User: A methionine on a helix of my target, bacterial endo alpha-1,4 polygalactosaminidase, lies against several side chains of a nanobody. What surrounds it?

Target: MRTMVVVLMLAACGSDSGGGSDASDSGIVLPPVNAALDYQLGGPYTPPASVKIVSRDRTASPAAGLYNICYVNGFQIQPDEASEWMTQHPELILRDGSGNPVIDTEWNEMLIDVSTAAKRAQVAAIVGGWIDGCKTAGFDAIEIDNLDSFSRSGARLTEDNNVAAMALFSAAAHGKGMAIAQKNSAELVARKAELGTDFAVSEECNRYDECQDYRAGYGDHVLVIEYRRADFTAGCAAFPGLSIVLRDLNLVKPGSAAYVFEGC

Starting nanobody: QLQLVESGGGLVQAGGSLRLSCTASGSSNVMGWFRQGPGKEREFVAVIAVKTGKTYYVDSVKGRFTISRDNAKNTLYLQMNSLKSEDTAVYYCAALVVRGGQWYFYWGKGTRVTVSS

A model of the two together, with the target as the first chain:
């Protein structure tokens, strides 16, 4: 018994094969820290051989043998879903006083009405079904887009409304044993505990000087997509411990002249 | 440009019935009725999916109002029964067209319904 405090052998950086991110307290597995990421929301393809993490739309299949993040638009309605929402969930579409859908004009997306607890519960049932689909398809994690929709709602939604809805989505993901990301919305990192999110996915945090904000809440569990080479290069220098990928803005497939993929 | 023309509004006693019509100049994916009462915002009443016939109603009209469509005529109907004074409003036909990865939302000019007590 003598004391042989088993000195843990700190072979390299103190991270061993059985340490850290592999052993979450809930069985939730996070993306491997600083692993190569590919962002494939424009359509699935065989990722470059170096890639360990892939993000794909919920309607695509996961990439075998990798860490797969399922993209879900939890706060806005994609244009090809407009008919379904108008028919099956017309009262969950955010509208102005004249009855017009409130729109994110950049993406031609209607905003989802998360303004009341009853509406948030109904939206969470829909989004929860999509999260269930992601689990069944073999995805490991969820990213929820447009968490910041309150900022373009004409004050019809508040930050608290969206935080409350996100908490329900996080509960649904965790109930399926999945990790869930805060997608963008750097202003909400301080509310991570309320969001219930496990890691961050950020577009252009080097461009907008926000990467440190995400690190303040998530440490090295921050995945970064840059669309401009200068921002990618600066981010790689400033944040060598984060997964950072440079992509073309349209997220095209390899073989297209516009395709860009580079990791650091 | 999709054009929507409503008809069938009028004055009716409480407990009575009216049938609204809306003729569309072309096809759409979803059609519906909204209404705007005096001093109120425009509110959803009922919708119908053009291809499947699936319907949805606001709770305040369930069991009293029936939305239907004549596909051959591109005409939408709202049968309103057991009318109440709170049903007094301008009723608007609406349509959603989804095409080419985009969507477009259109309004008619409205038809007035007055329910007297």
């Amino acid at each position: 018994m003598r004391t042989m405090v088993v000195v843990l052998m700190l072979a390299a950086c103190g991270s061993d094969s059985g340490g850290g991110s592999d052993a979450s307290d809930s069985g939730i597995v996070l993306p491997p820290v600083n692993a190569a990421l590919d962002y494939q929301l424009g359509g699935p393809y065989t990722p470059p051989a170096s890639v360990k993490i892939v993000s794909r739309d919920r309607t695509a299949s996961p990439a075998a043998g990798l860490y797969n993040i399922c993209y879900v638009n939890g706060f806005q309605i994609q244009p090809d879903e407009a008919s379904e929402w108008m028919t099956q969930h017309p009262e969950l579409i955010l509208r102005d006083g004249s009855g017009n859908p409130v729109i994110d004009t950049e993406w031609n997306e209607m905003l989802i009405d998360v303004s009341t607890a009853a509406k948030r519960a109904q939206v969470a049932a829909i989004v929860g079904g999509w999260i269930d689909g992601c689990k069944t398809a073999g995805f490991d994690a969820i990213e929820i887009d447009n968490l910041d929709s309150f900022s373009r709602s004409g004050a019809r939604l508040t930050e608290d409304n969206n935080v409350a809805a996100m908490a329900l989505f996080s509960a649904a993901a965790h109930g399926k044993g999945m990790a869930i990301a805060q997608k963008n919305s750097a202003e909400l990192v301080a509310r991570k505990a309320e969001l219930g999110t496990d890691f961050a996915v950020s577009e252009e945090c080097n461009r907008y000087d926000e990467c440190q904000d995400y690190r303040a809440g998530y440490g090295d569990h921050v995945l970064v997509i840059e669309y401009r080479r200068a921002d990618f290069t600066a981010g790689c220098a400033a944040f060598p411990g984060l997964s950072i990928v440079l992509r073309d803005l349209n997220l095209v497939k390899p073989g297209s002249a516009a395709y860009v993929f580079e990791g650091c | 440009q999709l054009q929507l023309v409503e008809s069938g509004g009028g004055l009716v006693q409480a407990g009575g019935s009216l049938r609204l019509s809306c003729t569309a100049s072309g096809s759409s994916n979803v059609m519906g009725w909204f209404r705007q009462g005096p001093g109120k915002e425009r509110e959803f009443v009922a919708v119908i999916a053009v291809k499947t016939g699936k319907t949805y109603y606001v709770d305040s009209v369930k069991g009293r109002f029936t939305i239907s469509r004549d596909n051959a005529k591109n005409t939408l109907y709202l049968q309103m029964n057991s009318l109440k004074s709170e049903d007094t409003a301008v009723y608007y036909c609406a349509a959603l067209v989804v095409r080419g990865g985009q969507w477009y939302f259109y309004w008619g000019k409205g038809t007035r319904v007055t329910v007297s007590s």

Advisor: That is target M86, met by binder V30, L96 and F105, with each chain numbered sequentially rather than by an antibody scheme. The site spans helical target residues between P79 and E91 and loop residues from R95 to M110. All structures and outcomes here come from computation, with no experimental measurement behind them.

User: What does G101->S, in the binder's CDR3, do in the first round?

Advisor: Predicted affinity is far lower. The glycine only grazes target P79, and with serine the nanobody has no reliable placement. The loop may need glycine's flexibility in this setting, though no contacts show that. The starting design remains the parent, the best design so far.

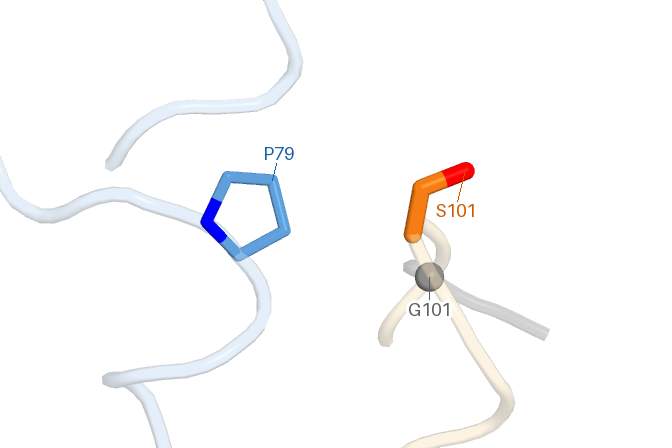
G101->S near target P79, with the old side chain gray, the new one orange and target residues blue. In every panel, a dashed line is a polar contact in that particular model; only those that persist from model to model count as bonds in the text.

User: And G101->S + W103->L, both in CDR3?

Advisor: The pair scores above the parent and replaces it. Binder W103 lay against target P79, A82, P101, I103, N108 and M110, hydrogen bonding to the N108 backbone. Leucine keeps only A82, while binder S101 settles against target P79. Elsewhere, binder V30 gains target T87, Y56 gains Q88, and E41 forms a salt bridge with R156; binder K54 and L96 let go of target T87 and S83, respectively.

Leucine rescues the serine variant, perhaps because a smaller side chain lets the loop reposition. Its effect without serine is unknown.

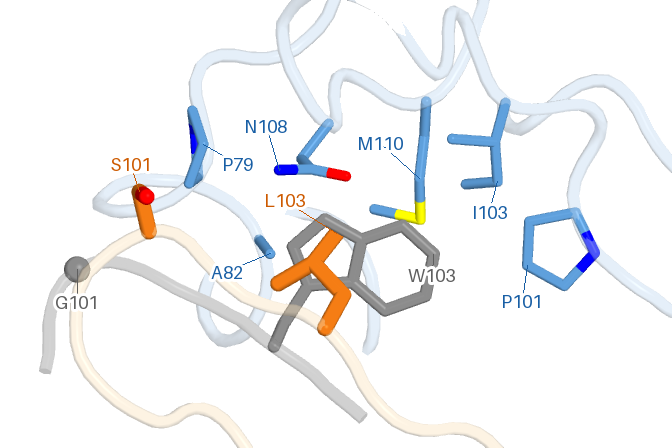
G101->S + W103->L with target P79, A82, P101, I103, N108 and M110.

User: What about A49->D in CDR2?

Advisor: It is favored by the calculation and carried forward. Aspartate rests on target T87 as alanine did, and the salt bridge from binder E41 to target R156 disappears. A polar side chain may suit the threonine's surroundings, but no new hydrogen bond appears to explain the gain.

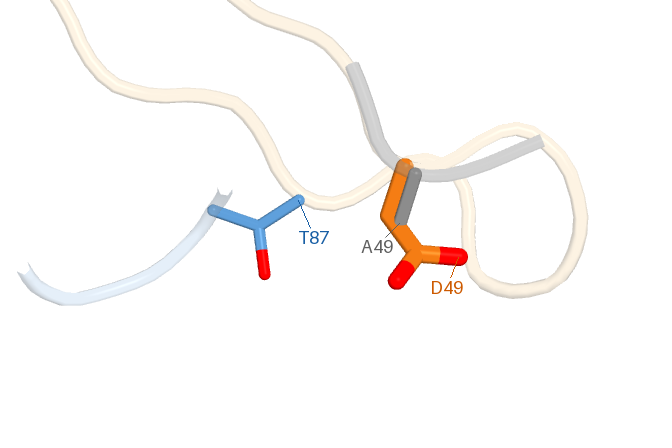
A49->D beside target T87.

User: How does V98->Q in CDR3 fare?

Advisor: It scores below the parent. Valine just brushes target P79 and S83, whereas glutamine hydrogen bonds to the P79 backbone, and binder E41 regains its salt bridge. Possibly, restraining and desolvating a flexible polar side chain costs more than these bonds return.

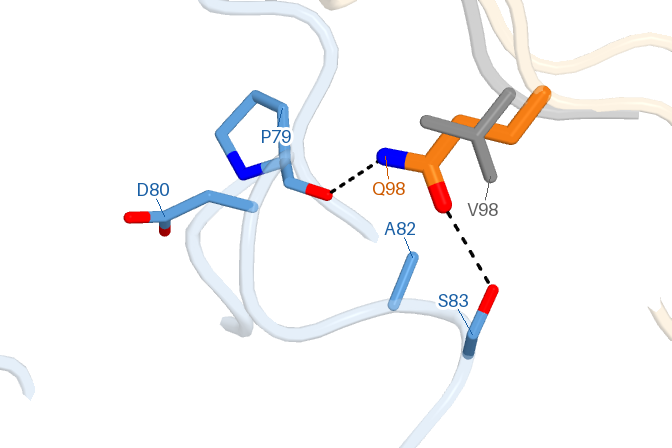
V98->Q with target P79, D80, A82 and S83.

User: And V98->Q + Q102->W, in the same loop?

Advisor: The calculation strongly disfavors this pair. Binder Q98 again bonds to the backbone of target P79, and tryptophan turns a glancing contact with target N108 into real packing. The drop exceeds that of V98->Q alone, suggesting that bulk at 102 adds a penalty the contacts don't reveal.

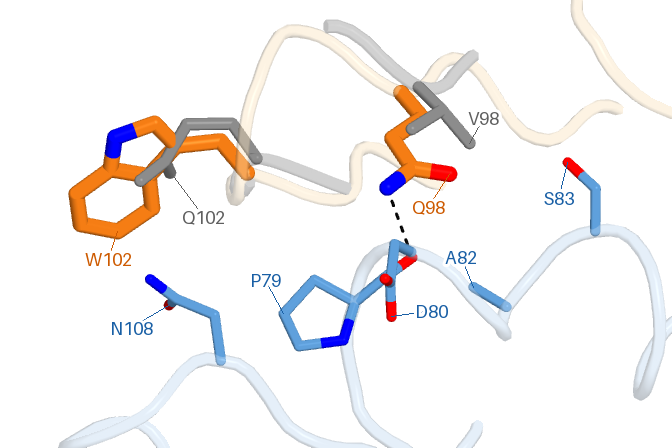
V98->Q + Q102->W with target P79, D80, A82, S83 and N108.

User: What happens with L103->E?

Advisor: Predicted affinity is much lower. Leucine gave target A82 a nonpolar partner, and with glutamate the complex cannot be modelled with confidence. A charge is probably hard to accommodate against alanine's methyl group.

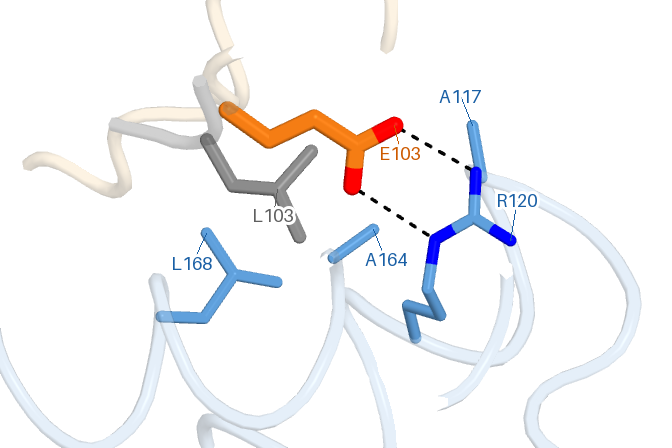
L103->E with target A117, R120, A164 and L168, the old binder superimposed on the new pose.

User: What does V50->A in CDR2 do?

Advisor: It scores about level with the parent, which is retained. Neither valine nor alanine makes a lasting contact with the target, so trimming this side chain presumably changes little.

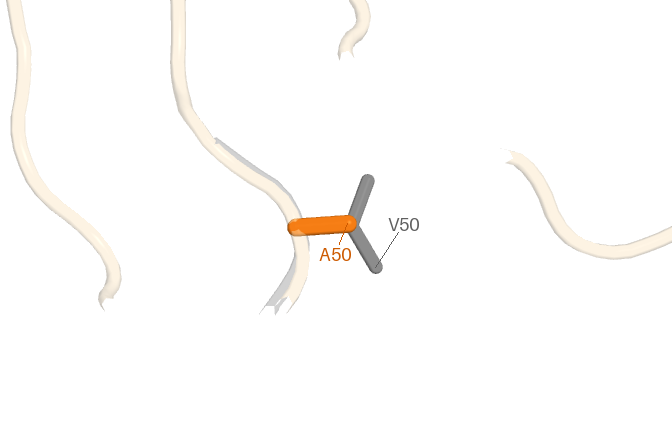
V50->A, with no target residue near enough to draw.

User: And Y56->L, just past CDR2?

Advisor: This substitution falls far below the parent. Tyrosine lies along target Q88, P90 and E91 and hydrogen bonds to E91. Leucine keeps Q88 and P90 but loses E91 entirely. Both the hydroxyl and the flat ring, a good partner for proline, may matter.

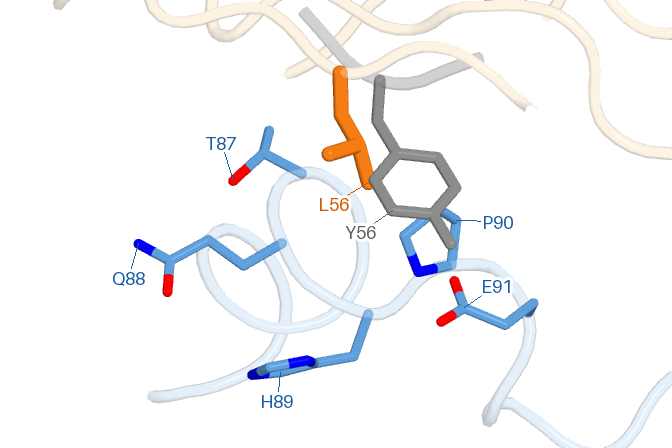
Y56->L with target T87, Q88, H89, P90 and E91.

User: How about Y56->I?

Advisor: It is heavily disfavored by the calculation too. Isoleucine touches target T87, Q88 and P90, but again misses E91, and binder S101 comes away from target P79. The added T87 contact apparently cannot replace what tyrosine supplies.

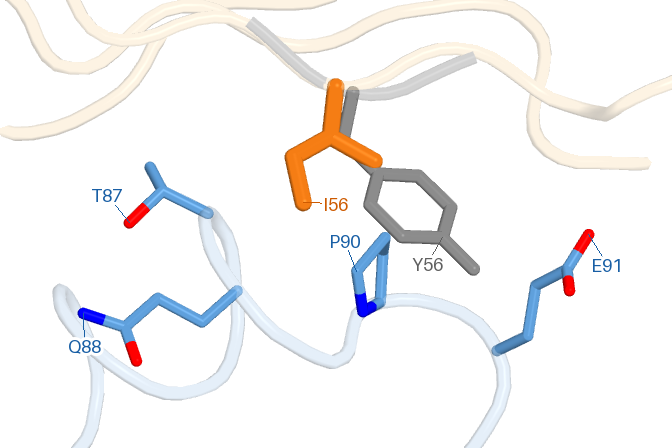
Y56->I with target T87, Q88, P90 and E91.

User: What comes of Q102->Y + F105->G in CDR3?

Advisor: Modelled affinity is far lower. Tyrosine leans on target N108, which glutamine hardly reached, but glycine gives up phenylalanine's contacts with target M86, P101, I103 and M110. Uncovering that hydrophobic patch is a likely cause, although this round doesn't separate the substitutions.

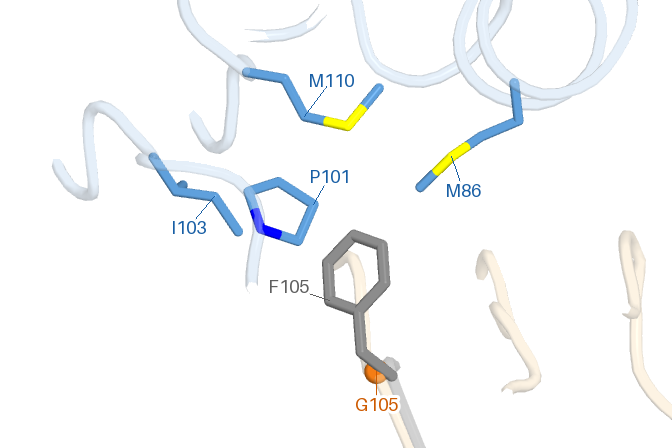
F105->G with target M86, P101, I103 and M110.

User: And Y56->R + L103->R?

Advisor: Together they score far below the parent. Binder R56 keeps target Q88 and P90, trading the E91 hydrogen bond for one to the Q88 backbone. Binder R103 keeps target A82 and adds packing and hydrogen bonds with N108. Meanwhile, binder S101 loses target P79, and F105 loses target I103 and M110. The new polar bonds seem not to repay these losses, but neither arginine can be blamed individually.

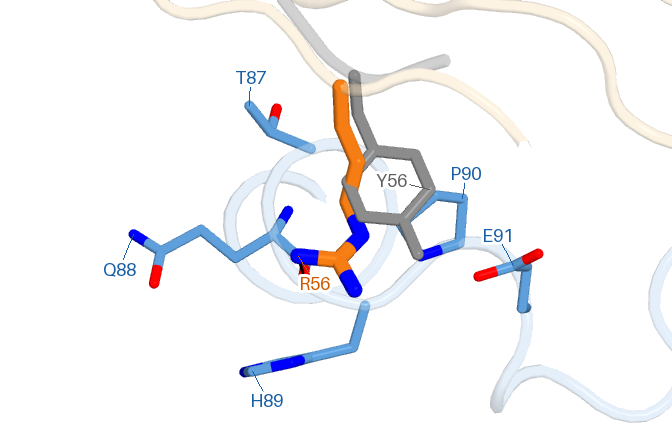
Y56->R with target T87, Q88, H89, P90 and E91.

User: What about F105->W?

Advisor: Predicted affinity drops sharply. Phenylalanine covered the patch around target M86, while the tryptophan variant has no dependable binding geometry. The larger ring may not fit; taken with the glycine round, that suggests a narrow size preference.

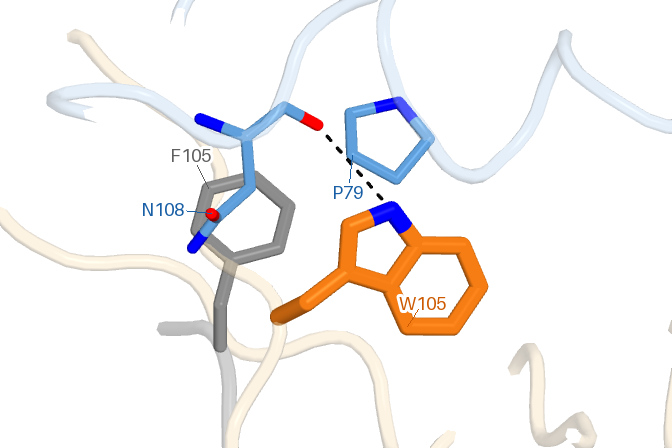
F105->W with target P79 and N108, the old binder superimposed on the new pose.

User: How does N29->Y + L96->I, in CDR1 and CDR3, turn out?

Advisor: It is strongly disfavored by the calculation. In the parent, binder N29 skims target S83, and L96 sits against target A82 and M86. The variant's placement is too uncertain to assign contacts. Added bulk at 29, branching nearer the backbone at 96, or both could be responsible.

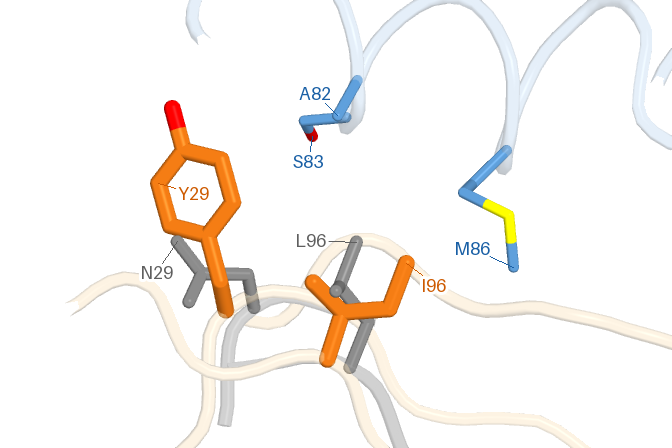
N29->Y + L96->I with target A82, S83 and M86.

User: And V47->Y + Y56->H, on either side of CDR2?

Advisor: The result scores far below the parent. Binder Y47 extends valine's contact with target T87 to M86 and P90, and hydrogen bonds to R95. Binder H56 keeps target P90 and the E91 hydrogen bond but loses packing against Q88 and E91. Crowding at 47 or the smaller ring at 56 might explain the drop.

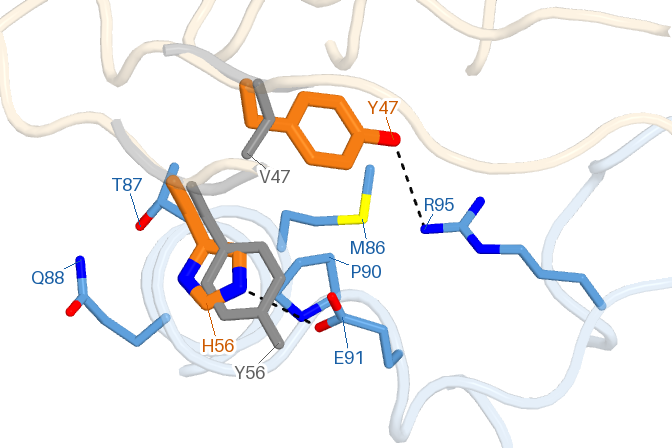
V47->Y + Y56->H with target M86, T87, Q88, P90, E91 and R95.

User: Which design is best overall, and what does this target want?

Advisor: The design carrying A49->D + G101->S + W103->L, which has a confidently modelled interface and far higher predicted affinity than the start.

Final nanobody: QLQLVESGGGLVQAGGSLRLSCTASGSSNVMGWFRQGPGKEREFVAVIDVKTGKTYYVDSVKGRFTISRDNAKNTLYLQMNSLKSEDTAVYYCAALVVRGSQLYFYWGKGTRVTVSS

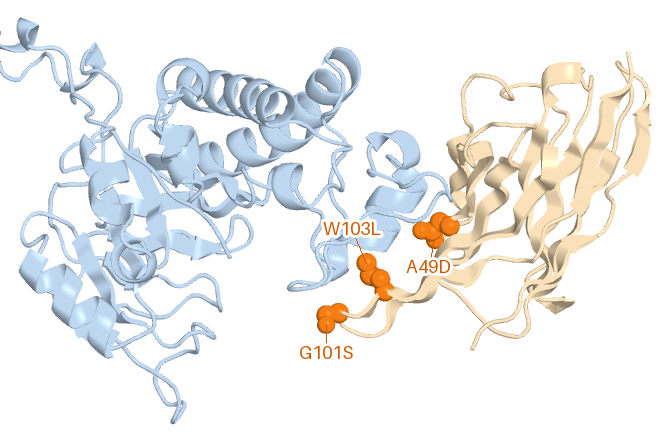
The final complex, with the target pale blue, the binder pale orange and side chains that differ from the start as orange spheres.

The predictions favor two particular aromatics on the binder: phenylalanine at 105, covering target M86, P101, I103 and M110, and tyrosine at 56, lying along target Q88 and P90 while bonding to E91. They also favor aspartate at 49 beside target T87, and leucine at 103 on target A82, paired with serine at 101 on target P79.

Around these, binder V30, V47, L96 and F44 provide nonpolar packing on the helical stretch, while binder R42 and W107 hydrogen bond to the target loop, at G97 and S98 and at N100 respectively. None of these is varied alone, so their preferences are less certain.

The calculations argue against aliphatic replacements at 56, charge at 103, resizing 105, glutamine at 98, and serine at 101 while tryptophan remains at 103. Extra hydrogen bonds or broader contact do not by themselves raise predicted affinity at this site.